# Editing a minibinder against a Halieaceae DUF2188 protein

The target was a DUF2188 domain-containing protein from Halieaceae, or possibly one domain of it.

Target sequence: MTDVYVVRNQLGHYWGKGKAWADGSDPRSVARFRHEDEAVNTLFELSSRDIELRGEVLAVTLSERGEPQVTPSDHPLPQEPEEDDEDAAAASGEDALSS

Starting minibinder: SNYARNFYEAVEEAGRLFGEIREELERIRRRFESAGSLRERIKAVTEGAKLLILYTGDYSLRDELNKIMRKLERAPDSIYLLPLLMKYIVRRAQ

Every structure and binding outcome described here was computed, and none was measured experimentally.

## 1. Candidate K67L/Y88W

Binder K67, on helix 4, rested against target S48. Binder Y88, on helix 5, lay across target D37, V40 and N41 and hydrogen-bonded to N41. With both replaced, predicted binding was greatly reduced, and the starting sequence remained the working design.

L67 still touched target S48, while W88 met V40 and F44 but lost D37 and N41. The larger ring may have fitted poorly, although removing the lysine's charge could also have contributed.

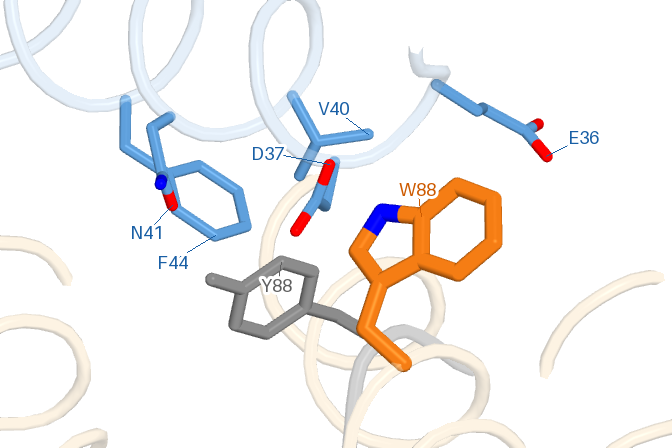
Binder edit Y88W is shown with the old side chain in gray, the new one in orange, and target E36, D37, V40, N41 and F44 in blue. Here and below, any dashes link polar atoms that lie close in one sampled model; the text follows the consensus of the predictions, so the two can differ.

## 2. Candidate E64H/A75N/Y88R

Binder E64 on helix 4 touched target F44, binder A75 in the following loop touched target I51, and binder Y88 covered target D37, V40 and N41. The candidate ranked worse and was dropped.

H64 kept target F44 and added a hydrogen bond to E45. R88 formed a salt bridge with target D37 and retained contact with N41 but lost V40, while N75 only grazed I51. The new polar interactions may not have repaid the lost nonpolar contact.

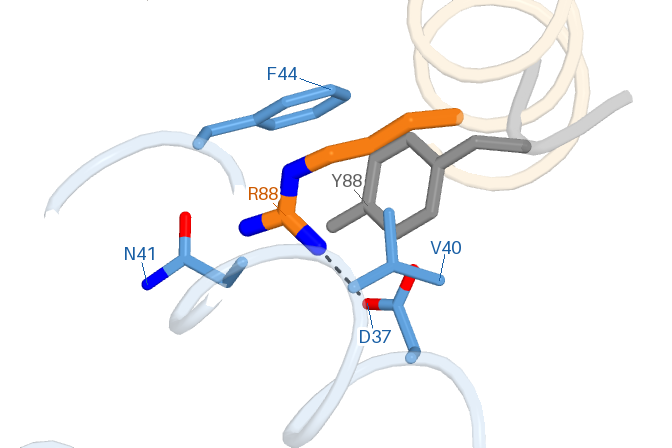
Binder edit Y88R is shown beside target D37, V40, N41 and F44.

## 3. Candidate R74K

Binder R74, at the end of helix 4, leaned on target I51. The lysine version underperformed in silico, so arginine stayed.

K74 carried the same charge and still touched target I51, leaving no clear explanation in the contacts. Arginine's broad, flat tip perhaps covered the isoleucine better.

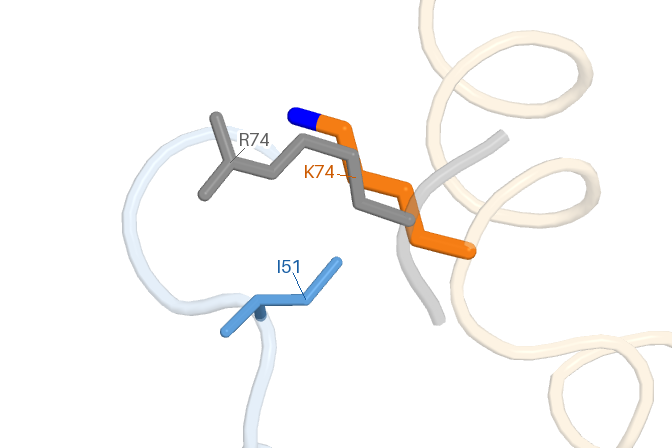
Binder edit R74K appears next to target I51.

## 4. Candidate K71R/Y80W/L85M

Binder K71, on helix 4, hydrogen-bonded to the target backbone at S47, D50 and L53 and lay against S47 and I51. On binder helix 5, Y80 bonded to the backbone of target L53 and G55 and rested on R54 and G55, while L85 touched target F44. This combination ranked far worse and was discarded.

The binder could not be placed reliably on the target. Backbone hydrogen bonds demand precise geometry, which arginine and tryptophan may have failed to reproduce, but no edit was tested alone.

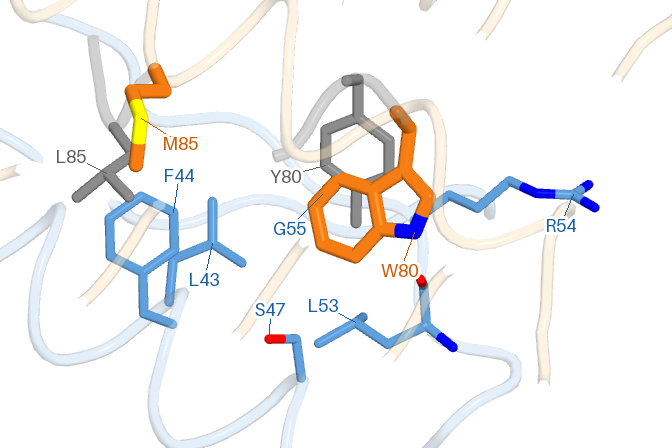
Binder edits Y80W/L85M are drawn with target L43, F44, S47, L53, R54 and G55.

## 5. Candidate V45A/L54E

Binder V45 and L54 sat on helix 3, and neither made lasting contact with the target. Predicted binding improved, and this candidate became the working design.

The new alanine and glutamate also stayed off the interface, but binder Y88 gained a contact with target F44. A small shift in helix packing or the added negative charge might have helped indirectly. The two edits' contributions could not be separated.

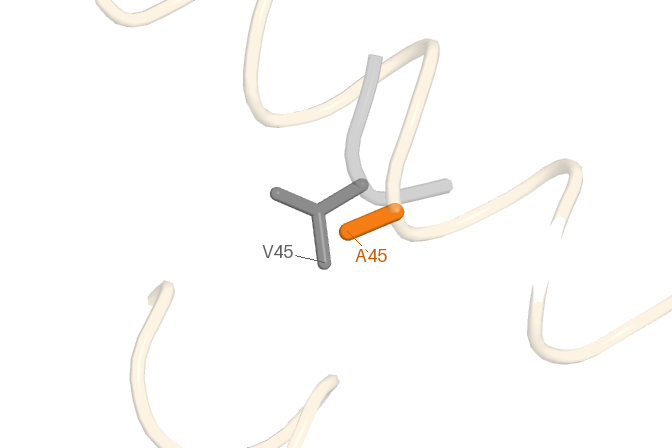
Binder edit V45A is shown with no target residue near enough to draw.

## 6. Candidate E64Q/L81I

Binder E64 touched target F44, and binder L81 on helix 5 nestled among target L43, F44 and S47. The pair of edits proved inferior by the score and was not kept.

Q64 still met target F44, but I81 reached F44 alone. Binder I68 also lost its contact with F44, although binder K71 gained a hydrogen bond to target S47. Isoleucine branches closer to the backbone than leucine and plausibly filled this site less well.

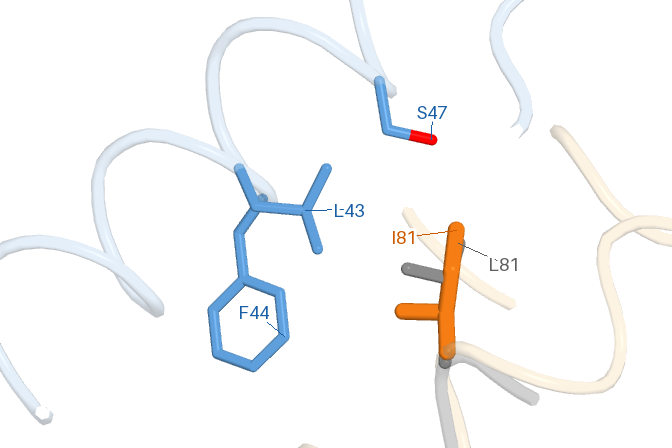
Binder edit L81I is shown against target L43, F44 and S47.

## 7. Candidate Y88L

In the working design, binder Y88 spanned target D37, V40, N41 and F44. Leucine outperformed it in silico and was carried forward.

L88 touched only target D37, and binder E64 now sat close to the similarly negative target E45. These contacts did not explain the gain. Leucine's strong preference for helices may have mattered, and the tyrosine ring was evidently dispensable in this background.

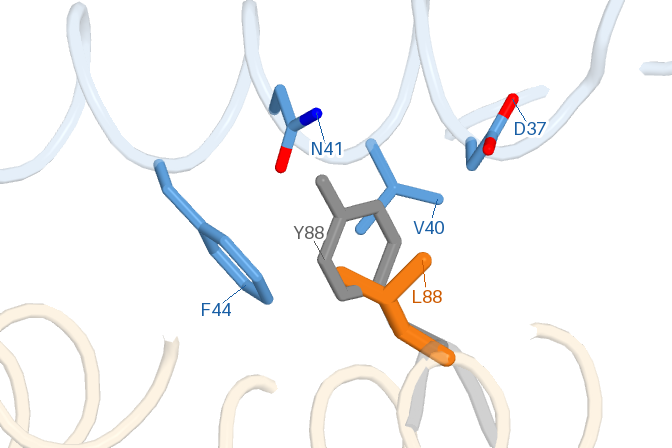
Binder edit Y88L appears with target D37, V40, N41 and F44.

## 8. Candidate D77I/Y80F/R91N

Binder loop residue D77 lay against target R54, and binder Y80 hydrogen-bonded to the backbone of target L53 and G55. Farther along helix 5, binder R91 formed a salt bridge with target E36. Predicted binding fell sharply, and the working design stood.

No dependable bound arrangement emerged. The edits removed an acid beside an arginine, a hydrogen-bonding hydroxyl and a salt-bridging positive charge, any of which might have helped orient the binder.

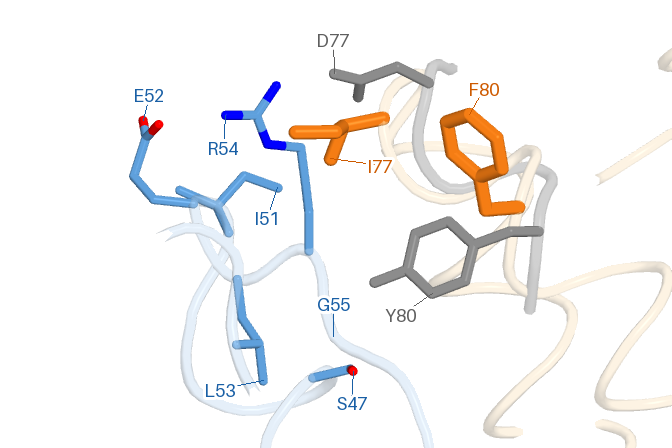
Binder edits Y80F/D77I are overlaid on the earlier design's pose, near target S47, I51, E52, L53, R54 and G55.

## 9. Candidate E64Y/L81F/L85K

Binder E64, L81 and L85 all bordered target F44, with E64 also near target E45 and L81 touching target L43. The candidate was far inferior by the score and was set aside.

Its position on the target was too uncertain to assign contacts. Extra aromatic rings could have crowded target F44, and lysine could have brought a charge into a nonpolar patch.

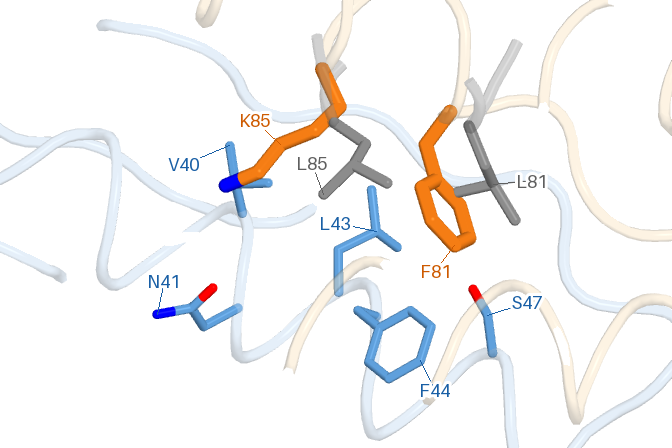
Binder edits L81F/L85K are shown with target V40, N41, L43, F44 and S47.

## 10. Candidate D77K

This edit reversed the charge of binder D77, the loop residue resting against target R54. On its own it greatly reduced predicted binding, so aspartate was retained.

K77 still touched target R54, and binder E64 was no longer close to target E45. The likeliest cause was electrostatic: aspartate complemented the arginine and had formed a salt bridge with it in the starting design, whereas lysine set positive charges side by side.

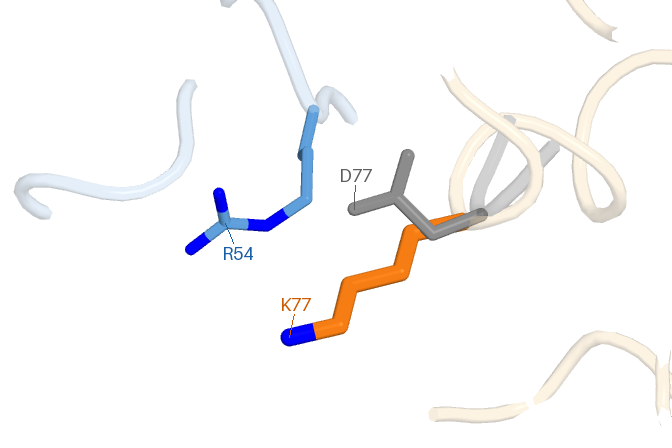
Binder edit D77K is drawn beside target R54.

## 11. Candidate K71G/L85F/R92W

Binder K71 bonded to the target backbone at S47, D50 and L53, binder L85 touched target F44, and binder R92 on helix 5 only brushed target D37. The candidate underperformed by a wide margin in silico and was dropped.

The modelled complex was unreliable. Glycine has no side chain to make the lysine's hydrogen bonds and tends to destabilize helices, making K71G a plausible cause, though the new aromatic residues may have shared the blame.

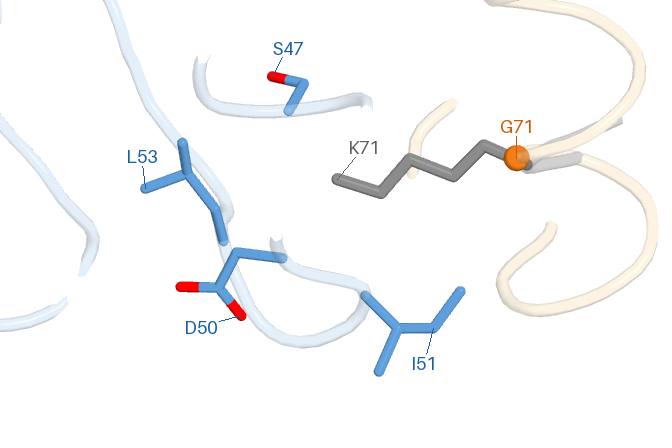
Binder edit K71G is superimposed on the earlier design's pose, with target S47, D50, I51 and L53.

## 12. Candidate L81Q/L85E

Binder L81 and L85, a turn apart on helix 5, both pressed against target F44, and L81 also reached target L43. Their replacements ranked far worse, and both leucines stayed.

The prediction did not settle on a trustworthy placement. Glutamine and glutamate are costly to bury without polar partners, so they probably suited the target's phenylalanine and leucine poorly.

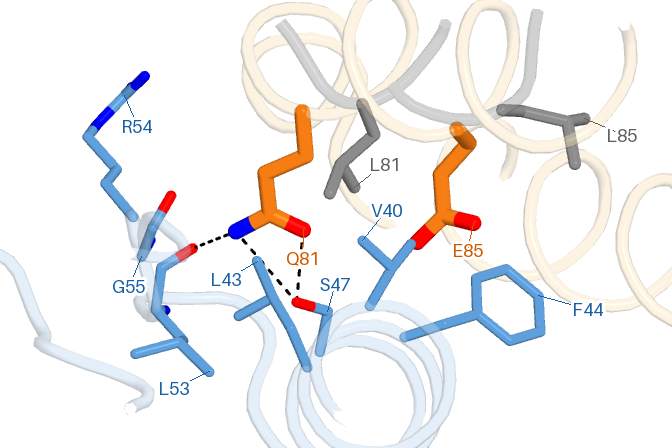
Binder edits L81Q/L85E appear with target V40, L43, F44, S47, L53, R54 and G55.

## 13. Candidate L84E/R91K

On helix 5, binder L84 touched target F44, and binder R91 paired with target E36 through a salt bridge. A large drop in predicted binding followed, and neither edit was kept.

E84 remained against target F44, and K91 preserved the bridge to E36, though it no longer lay closely along that residue. A carboxylate against the nonpolar ring seemed the likelier penalty, but a cost from the lysine could not be excluded.

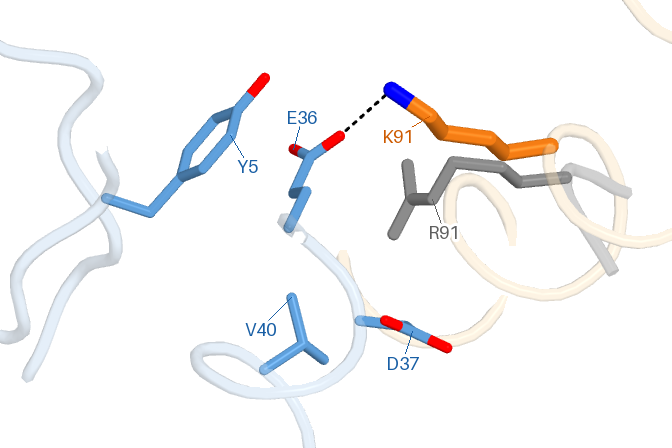
Binder edit R91K is shown near target Y5, E36, D37 and V40.

## 14. Candidate E23R/R70D/A75R

Binder E23 on helix 2 and R70 on helix 4 had no persistent target contacts, while binder A75 touched target I51. The result was inferior by the score, leaving the working design in place.

R75 kept target I51, hydrogen-bonded to its backbone and formed a salt bridge with target E52. Binder R74 regained contact with I51, and binder E64 no longer sat near target E45. These apparently favorable changes did not account for the decline, which may have arisen within the binder itself.

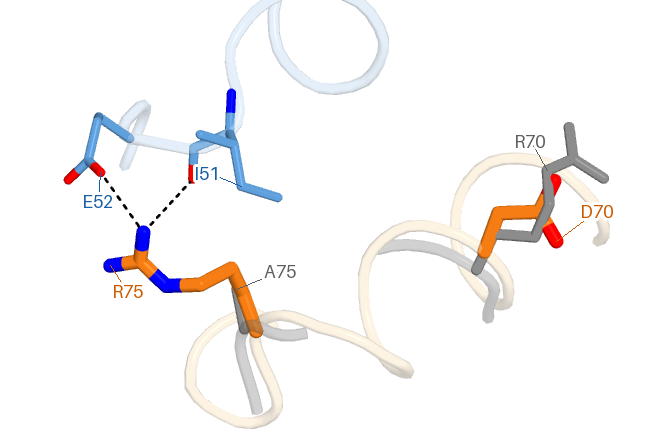
Binder edits A75R/R70D are drawn with target I51 and E52.

## 15. Candidate D77A/L84K

Binder D77 lay against target R54, and binder L84 against target F44. Changing both made the candidate rank far worse, and it was discarded.

No convincing bound position was found. As in candidates 10 and 13, losing the acid at 77 or placing a charge at 84 could have been responsible.

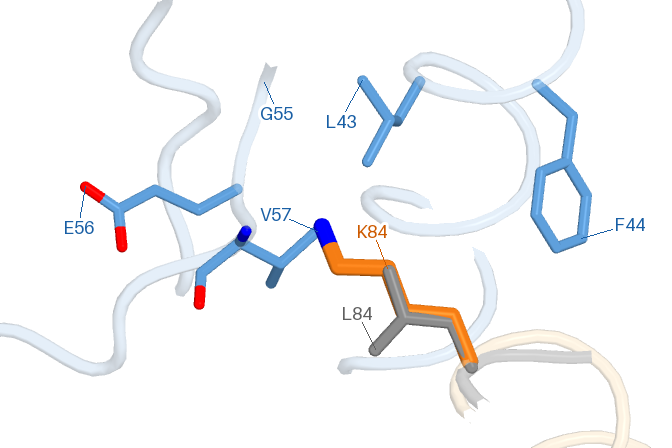
Binder edit L84K is laid over the earlier design's pose, beside target L43, F44, G55, E56 and V57.

## 16. Candidate R31E/E64K/L88Y

Binder R31 on helix 2 made no regular target contact. Binder E64 touched target F44 near the like-charged E45, and binder L88 touched target D37. The candidate outperformed the working design in silico and replaced it.

K64 kept target F44, hydrogen-bonded to N41 and removed the pairing of negative charges. Y88 again covered target D37, V40, N41 and F44, while binder E31 stayed off the interface. Since leucine had earlier beaten tyrosine at 88, E64K was a plausible source of the gain, but it was never isolated.

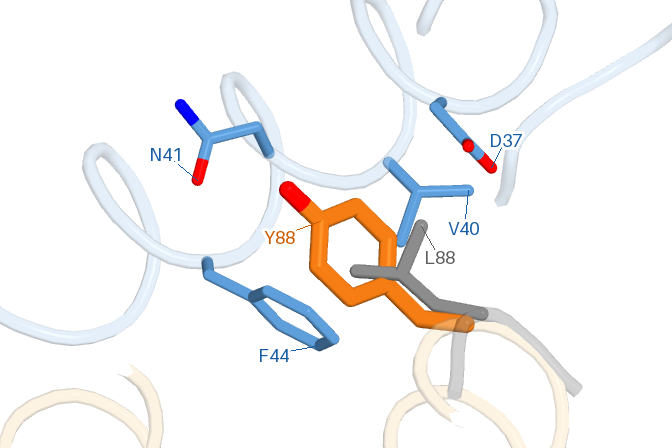
Binder edit L88Y is shown with target D37, V40, N41 and F44.

## The final design and what the predictions favored

Candidate 16 was the best overall, ranking far better than the start with a confidently predicted interface. Its net edits were R31E/V45A/L54E/E64K.

Final minibinder: SNYARNFYEAVEEAGRLFGEIREELERIRREFESAGSLRERIKAATEGAKLLIEYTGDYSLRDKLNKIMRKLERAPDSIYLLPLLMKYIVRRAQ

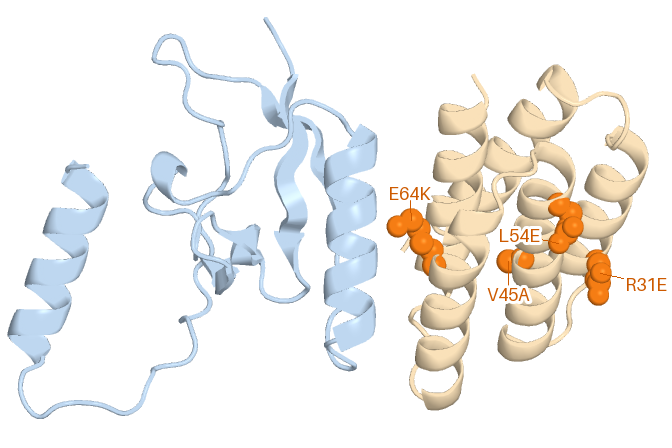
The whole final complex is shown with the target in pale blue, the binder in pale orange, and side chains that differ from the start as orange spheres.

The predictions favored a nonpolar cluster around target F44, built from binder I68, L81, L84 and L85. Every candidate that altered one of these leucines ranked lower, far lower whenever a charge entered, although each carried more than one edit.

Around that cluster, the favored designs kept binder K71 and Y80 as hydrogen-bond partners for the target backbone, R74 and a small A75 against target I51, and K67 against target S48. They also matched charges, with binder D77 facing target R54 and binder R91 facing target E36 and D37. The best design had lysine at binder position 64, bonded to target N41, while position 88 accepted leucine or tyrosine.

The clearest edits to avoid, each tested alone, were D77K and, less severely, R74K. Combinations that replaced binder K71 or Y80 or introduced bulkier aromatic residues at 81, 85 or 88 than the starting ones also fared very poorly. Extra contacts did not guarantee better predicted binding, whereas edits away from the interface sometimes improved it.